Scientist: The target is Gp74 from Clostridium phage phiCTP1, possibly just one domain of it: MANHTTLNKPRVQDNGHNHKPIGTRSEDISSAFERDVDKAFRELEKLLLSKHRDYGPRNIADAPGGAINGLRVRMHDKLARINNLVDNNKNPEHESLEDSFKDMANYAIIGLLVLRDKWDK

The starting binder is this nanobody: EVQLVESGGGLVQPGGSLRLSCTTSTSIFSDMAVGWYRQAPGKQRELVASIFYNGYIIYADSMKGRFTISRDNARNTVFLEMNNLTTEDTAVYYCNAFLDLDLLNGLQYWGQGTQVTVSS

This is the structural model for those sequences.
Amino acid sequence: MANHTTLNKPRVQDNGHNHKPIGTRSEDISSAFERDVDKAFRELEKLLLSKHRDYGPRNIADAPGGAINGLRVRMHDKLARINNLVDNNKNPEHESLEDSFKDMANYAIIGLLVLRDKWDK
Amino acid sequence: EVQLVESGGGLVQPGGSLRLSCTTSTSIFSDMAVGWYRQAPGKQRELVASIFYNGYIIYADSMKGRFTISRDNARNTVFLEMNNLTTEDTAVYYCNAFLDLDLLNGLQYWGQGTQVTVSS
Repeated sequence: MANHTTLNKPRVQDNGHNHKPIGTRSEDISSAFERDVDKAFRELEKLLLSKHRDYGPRNIADAPGGAINGLRVRMHDKLARINNLVDNNKNPEHESLEDSFKDMANYAIIGLLVLRDKWDK
Repeated sequence: EVQLVESGGGLVQPGGSLRLSCTTSTSIFSDMAVGWYRQAPGKQRELVASIFYNGYIIYADSMKGRFTISRDNARNTVFLEMNNLTTEDTAVYYCNAFLDLDLLNGLQYWGQGTQVTVSS
């Protein structure tokens, strides 16, 4: 699990740390899913910080109707584009759909930051 | 660059109706989400309705049922039909066009606003 300033809850009893038999890593099979989840969050974080550096916070902070309204307009638009990809391409291209989901996820994270008064101003 | 022109505002009696229009010459307009916002004196600008490029619509709860947004992409125009108006609807109404390019990056344009006044 990542280095932490707060106590993370144990994942599948990883608190006491298992003793591993010499020459085996079989106990990591269930953690493959956890590593895939971790990779997804790391990708989202990198993307969010990169885009925040490139474009700044004001498109959300100063959005018309307030920051939350700006986020829901963007998320509605993104969902409409996802629906168009699914409806007009019976097998939508993975890369385009994946990018849309990354943006949706990061807009949700930005929403949490706005609600907590932690979105950069 | 891109300019949005609102029209259709004016003075109307309570219970009356108005039709607002938002027009531009740019062809990218059909790809944009277009919304109407309003600002009454002393209040924050608030959403009235938005229509997205694929026809999906959101309304602020208080406008649902009285206001109808629609778009005519051939004329690069979005309409707001306002019915059953009350004095609470008195405000400057602004057209906003928005295109989300990627995370935190987009194009946004405002019109200069059109006054709607509902009074006896």

Numbering each chain sequentially, how does it sit?

Colleague: All structures and binding effects here are computed, and no binder has been made or tested. The nanobody lies against a mostly helical surface. Its CDR2 loop covers the target from Val73 to Arg81, while CDR3 sets two leucines around target Lys51, Tyr107 and Ile110. Framework residues meet target Pro64 and Asn69.

Scientist: The first mutant has Y56F, L99E, D102H and L103Y. Binder Tyr56 touches target His76, Leu99 grazes Arg81, Asp102 pairs with Lys51, and Leu103 nestles by Leu47, Leu48 and Tyr107. What happens?

Colleague: It is far less likely to bind, by the model. No reliable placement emerges, so contacts cannot explain why. Losing a salt bridge and crowding the leucine's site are possibilities.

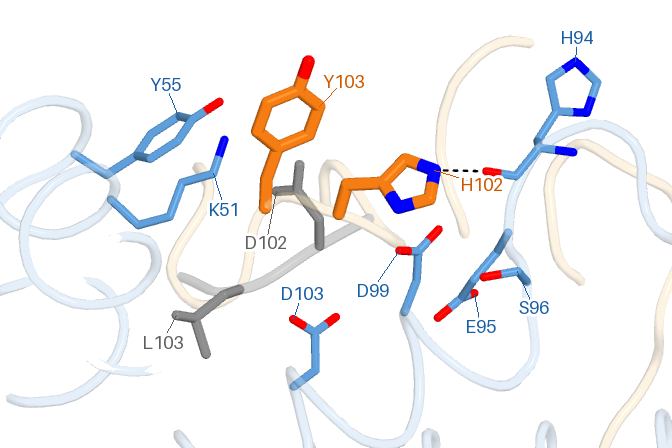
L103Y and D102H near target Lys51, Tyr55 and Asp103, with old side chains gray, new ones orange and target residues blue. Here and below, any dashes link polar atoms that lie close in one sampled model; the description keeps to bonds found in a majority of the models.

Scientist: From the start again, what about A33P, Y53K, Y56N and L103I? Binder Ala33 grazes target Asp77 and Tyr53 rests on Ala80 and Arg81, with the other two as before.

Colleague: The set is predicted to weaken binding. Pro33 meets target Val73 and Asp77, but Lys53 and Asn56 find no lasting partner, and Ile103 misses both target leucines. Hydrogen bonds vanish elsewhere too, so the losses probably outweigh the gain.

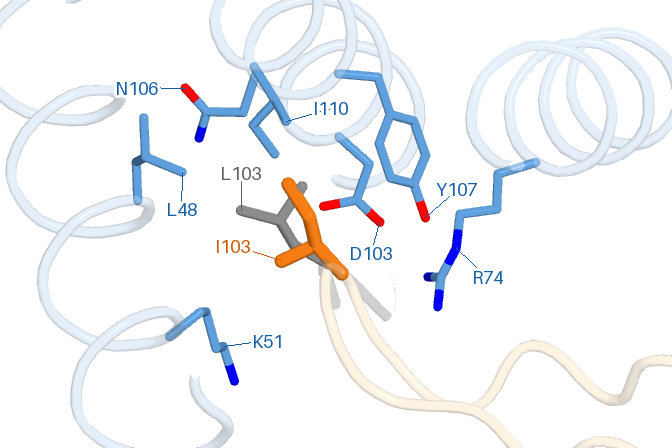
L103I among target Leu48, Lys51, Asn106 and Tyr107.

Scientist: And Y56V, I58L, L99V and N105Y? Binder Tyr56 and Ile58 touch target His76, Leu99 grazes Arg81, and Asn105 hydrogen-bonds to Tyr55.

Colleague: This is predicted to strengthen binding, and becomes the best design so far, the base for what follows. Leu58 spans target Arg72 and His76, Val56 only brushes His76, and Val99 has no stable contact. Tyr105 lies against target Tyr55 without the hydrogen bond, joined by binder Asp102, and the binder's Gly106 backbone bonds to target Asn59. Broader packing may explain the gain, though no replacement is isolated.

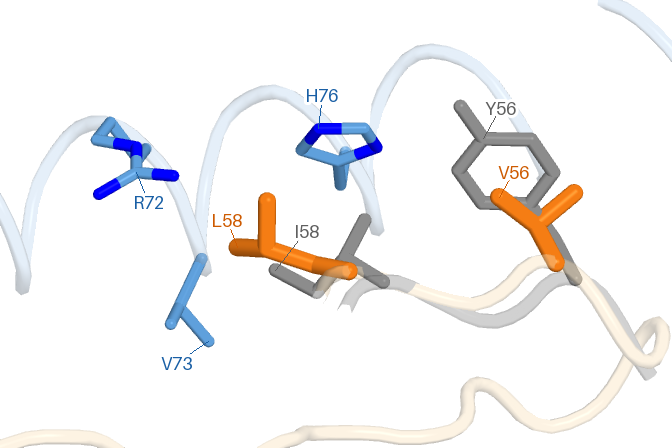
I58L and Y56V beside target Arg72, Val73 and His76.

Scientist: How about F52W with Y59R? Binder Phe52 covers target Val73, His76 and Asp77, while Tyr59 skims Arg72.

Colleague: The pair is predicted to be very harmful. Trp52 keeps only target Val73, Arg59 holds nothing steadily, and binder Tyr37 loses its bond to target Asn69. Perhaps the larger ring displaces the nanobody.

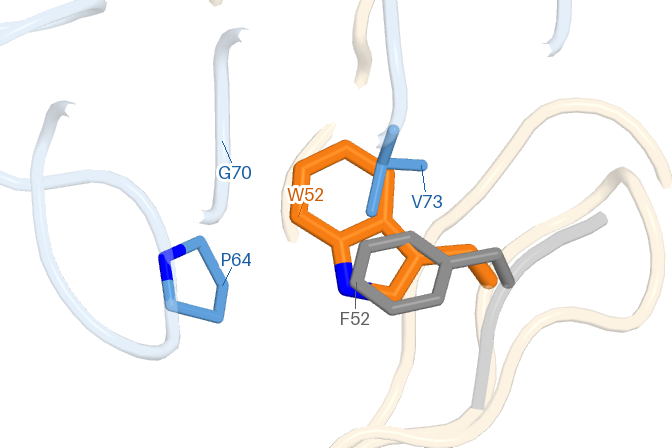
F52W near target Pro64, Gly70 and Val73, with the old binder laid onto the new pose.

Scientist: Take F52M, F98V, L104D and G106D. Besides Phe52's contacts, binder Phe98 leans on target Arg74, Leu104 sits among Tyr55, Ile60, Ile110 and Trp119, and Gly106 bonds to Asn59.

Colleague: Binding is predicted to weaken greatly, and the model settles on no trustworthy arrangement. One plausible cost is putting a charged aspartate into a largely hydrophobic pocket.

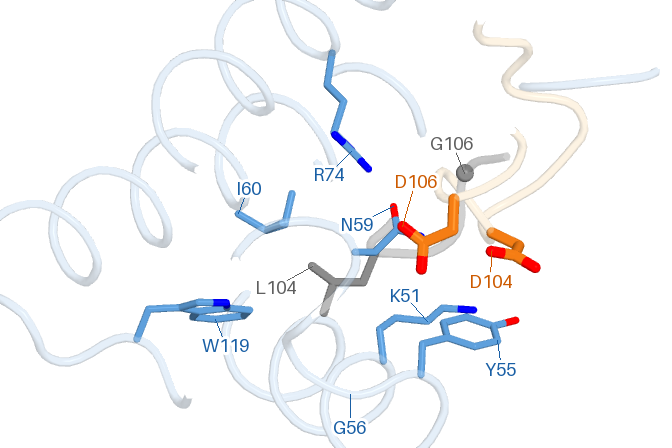
L104D and G106D laid onto the earlier design's pose, near target Tyr55, Asn59, Ile60 and Trp119.

Scientist: What of Y53R and D100P? Binder Tyr53 rests on target Ala80 and Arg81, and Asp100 bonds to Tyr107 but lies near the similarly charged Asp77.

Colleague: This mutant is less likely to bind, by the model. Pro100 touches target Asp77 without repulsion but gives up the side-chain hydrogen bond, and Arg53 loses the tyrosine's contacts. Removing the charge apparently does not cover those costs.

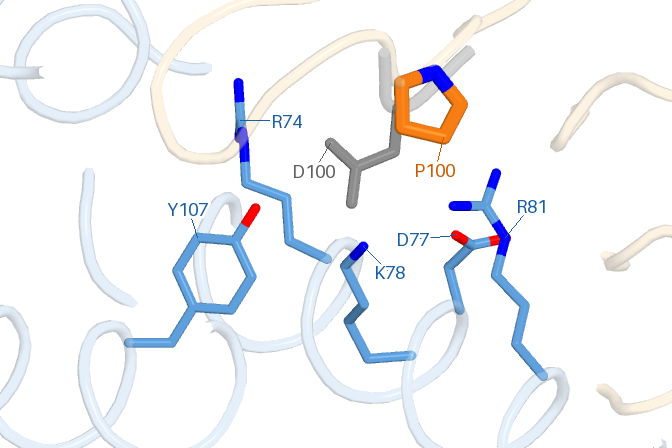
D100P beside target Asp77, Lys78 and Tyr107.

Scientist: Consider Y53G, L58I, D102S and Y105G. Tyr53 sits as before, binder Leu58 spans target Arg72 and His76, Asp102 pairs with Lys51, and Tyr105 lies against Tyr55.

Colleague: Together they are predicted to weaken binding sharply. Gly53 disengages, Ile58 keeps only target His76, and Ser102 makes glancing contacts without the salt bridge. Gly105 gains a backbone bond to target Arg74, probably too little for so much lost packing.

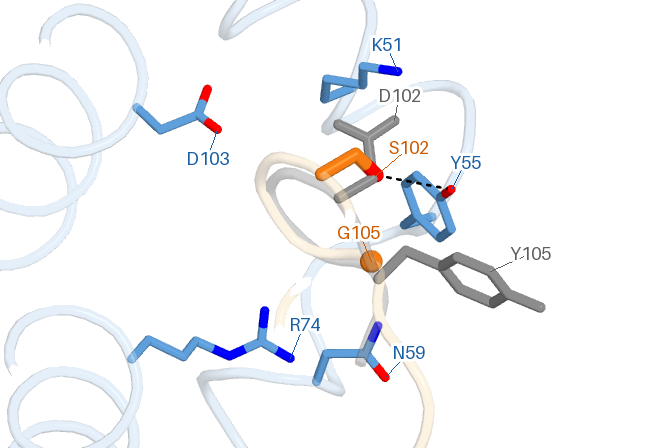
D102S and Y105G near target Lys51, Tyr55 and Arg74.

Scientist: And S50G, V56P, L58F and L104M? Binder Ser50 and Val56 brush target Val73 and His76 respectively, Leu58 spans Arg72 and His76, and Leu104 fills its pocket.

Colleague: These are predicted to be harmful. Met104 preserves the pocket contacts, but Gly50 and Pro56 lose touch and Phe58 retains only target Arg72. That suggests the cost lies in CDR2, without clearing the methionine.

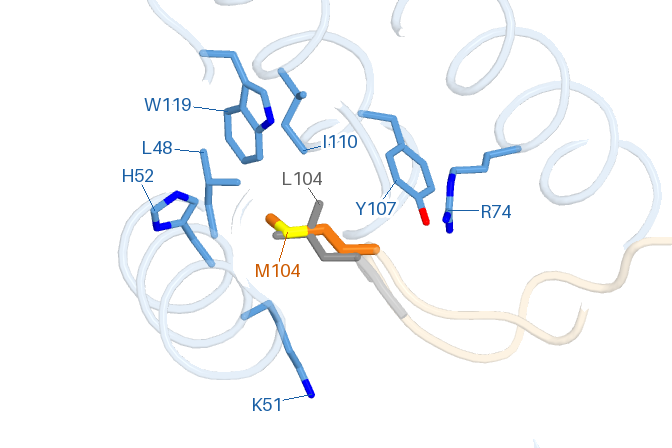
L104M among target Lys51, His52, Ile110 and Trp119.

Scientist: Next come N96L, D102S, L104V and G106Y. Binder Asn96 skims target Pro64, Asp102 pairs with Lys51, Leu104 reaches Ile110 and Trp119, and Gly106 bonds to Asn59.

Colleague: By the model, binding is much less likely, with no dependable structure to inspect. Serine cannot form the salt bridge and valine has less reach than leucine, but either explanation is a guess.

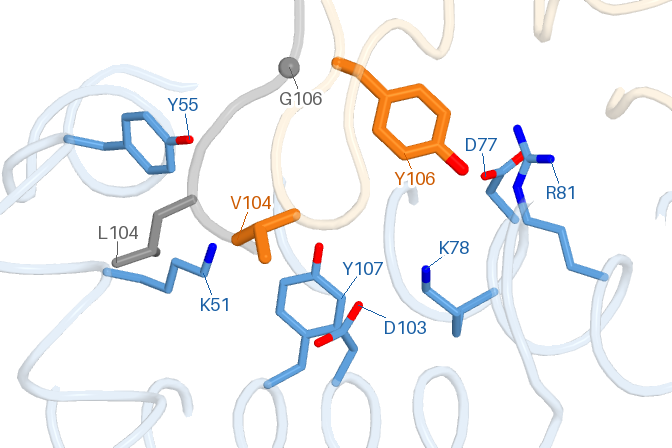
L104V and G106Y laid onto the earlier design's pose, near target Lys51, Tyr55 and Tyr107.

Scientist: What do Y53S, F98L, D102G and Y105G do? Binder Tyr53 meets target Ala80 and Arg81, Phe98 meets Arg74, Asp102 holds Lys51, and Tyr105 touches Tyr55.

Colleague: They are predicted to do considerable harm. Ser53 has no regular partner, Leu98 and Gly102 touch only lightly, and Gly105 bonds through its backbone to target Arg74. Stripping binder positions 102 and 105 again accompanies lost contacts with target Pro64 and Asn69, so they may help seat the whole nanobody.

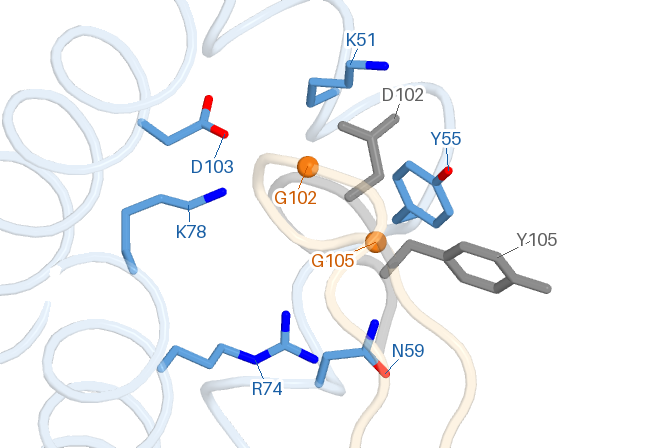
D102G and Y105G near target Lys51, Tyr55 and Arg74.

Scientist: And D31Y with Y53R? Binder Asp31 just reaches target Arg81, which Tyr53 touches along with Ala80.

Colleague: This mutant is far less likely to bind, by the model, and its position is uncertain. The new arginine might repel target Arg81, but no contacts confirm that.

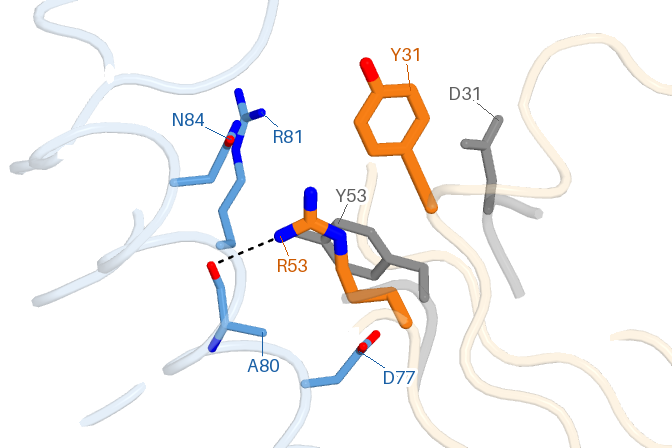
Y53R and D31Y near target Ala80, Arg81 and Asn84.

Scientist: Now take Y53S, N54D, F98L and D100Q. Binder Tyr53 and, faintly, Asn54 touch target Ala80, Phe98 leans on Arg74, and Asp100 bonds to Tyr107 near Asp77.

Colleague: The combination is predicted to be helpful, and carries forward as the best design so far. Ser53 hydrogen-bonds to target Asn84, and Asp54 to Asn83. Gln100 bonds to target Asp77, Tyr107 and the Arg74 backbone, plausibly turning repulsion into attraction, while Leu98 makes only light contact. Y53S and F98L also appear in a rejected mutant, so the accompanying replacements seem to matter.

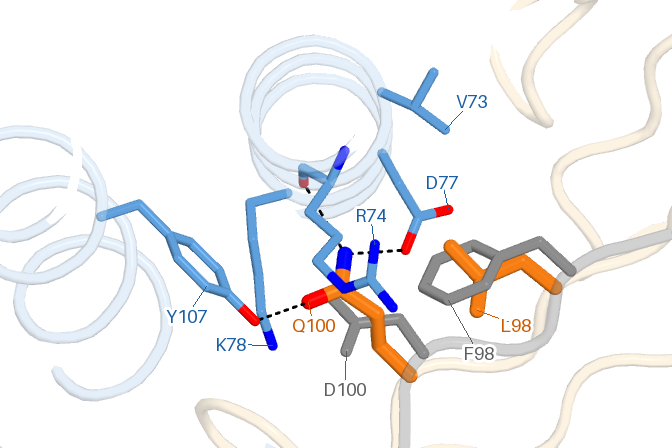
D100Q and F98L beside target Arg74, Asp77 and Tyr107.

Scientist: How do D54G, V56T, L58P and L103I fare? Binder Asp54 bonds to target Asn83, Val56 brushes His76, Leu58 touches Arg72, and Leu103 lies by Leu48 and Tyr107.

Colleague: They are predicted to weaken binding severely, leaving no credible docking to interpret. Glycine removes a hydrogen-bonding side chain, and proline may distort its strand.

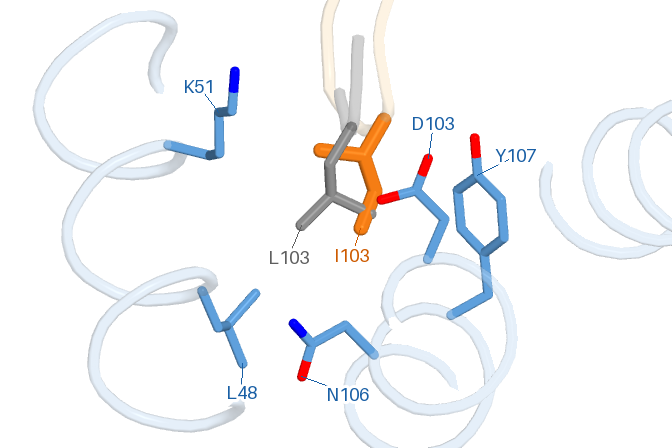
L103I near target Leu48, Lys51 and Tyr107.

Scientist: What about V56S and G106E? Binder Val56 brushes target His76, and Gly106 now has no consistent contact.

Colleague: This mutant is more likely to bind, by the model, and becomes the best design so far. Ser56 still only grazes target His76, whereas Glu106 forms a salt bridge with Arg74 and a hydrogen bond to Tyr107. The glutamate is the likelier contributor, though neither replacement appears alone.

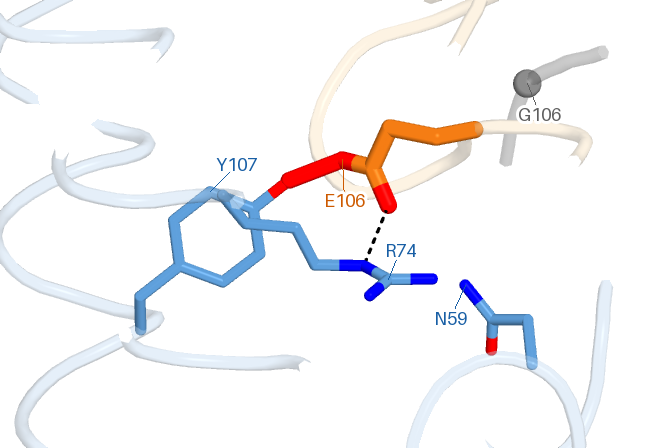
G106E beside target Asn59, Arg74 and Tyr107.

Scientist: And F52Y, S53N, D54F and L58W? Binder Phe52 covers target Val73, His76 and Asp77, Ser53 and Asp54 bond to Asn84 and Asn83, and Leu58 spans Arg72 and His76.

Colleague: The predicted effect is strongly harmful. Tyr52 and Trp58 keep the same partners, but Asn53 switches to target Asp77 and Phe54 lies on Arg81 and Asn84. Losing the bonds to both target asparagines may be the cost.

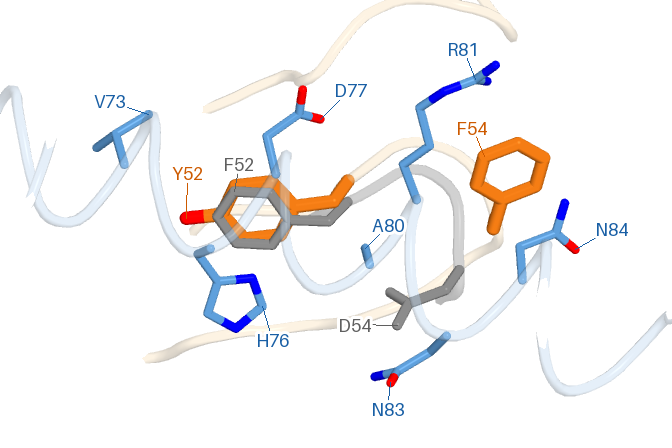
F52Y and D54F near target His76, Asp77, Arg81 and Asn84.

Scientist: Which design is best overall?

Colleague: The one carrying Y53S, N54D, Y56S, I58L, F98L, L99V, D100Q, N105Y and G106E. By the model, it is far more likely to bind than the start, and its interface is predicted with confidence: EVQLVESGGGLVQPGGSLRLSCTTSTSIFSDMAVGWYRQAPGKQRELVASIFSDGSILYADSMKGRFTISRDNARNTVFLEMNNLTTEDTAVYYCNALVQLDLLYELQYWGQGTQVTVSS

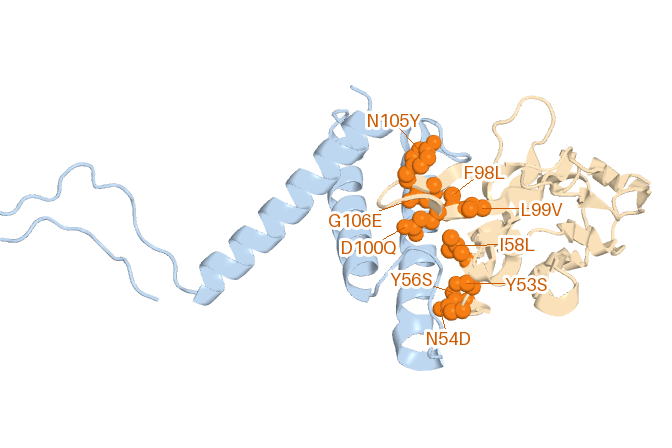
The whole final complex, with the target pale blue, the binder pale orange and side chains that differ from the start as orange spheres.

Scientist: So what does this target want?

Colleague: In CDR3, the predictions favor leucines at 103 and 104, which in the final pose together cover target Leu47, Leu48, Lys51 and Tyr107. Around them, acidic Asp102 and Glu106 pair with target Lys51 and Arg74, and aromatic Tyr105 meets target Tyr55. Position 100 suits a neutral hydrogen-bonding glutamine, which ends up bonded to target Lys78 and Asp103.

In CDR2, they favor Phe52 and Leu58 against the helix around target His76, with small polar Ser53 and Asp54 reaching target Asn84 and Asn83. Framework Tyr37 and Trp110 stay against target Pro64.

They disfavor bulkier rings at binder positions 52 and 58, positive charge at 53, disturbing the leucine pair, and stripping the side chains from 102 and 105. Because every mutant combines replacements, each of these preferences remains an inference.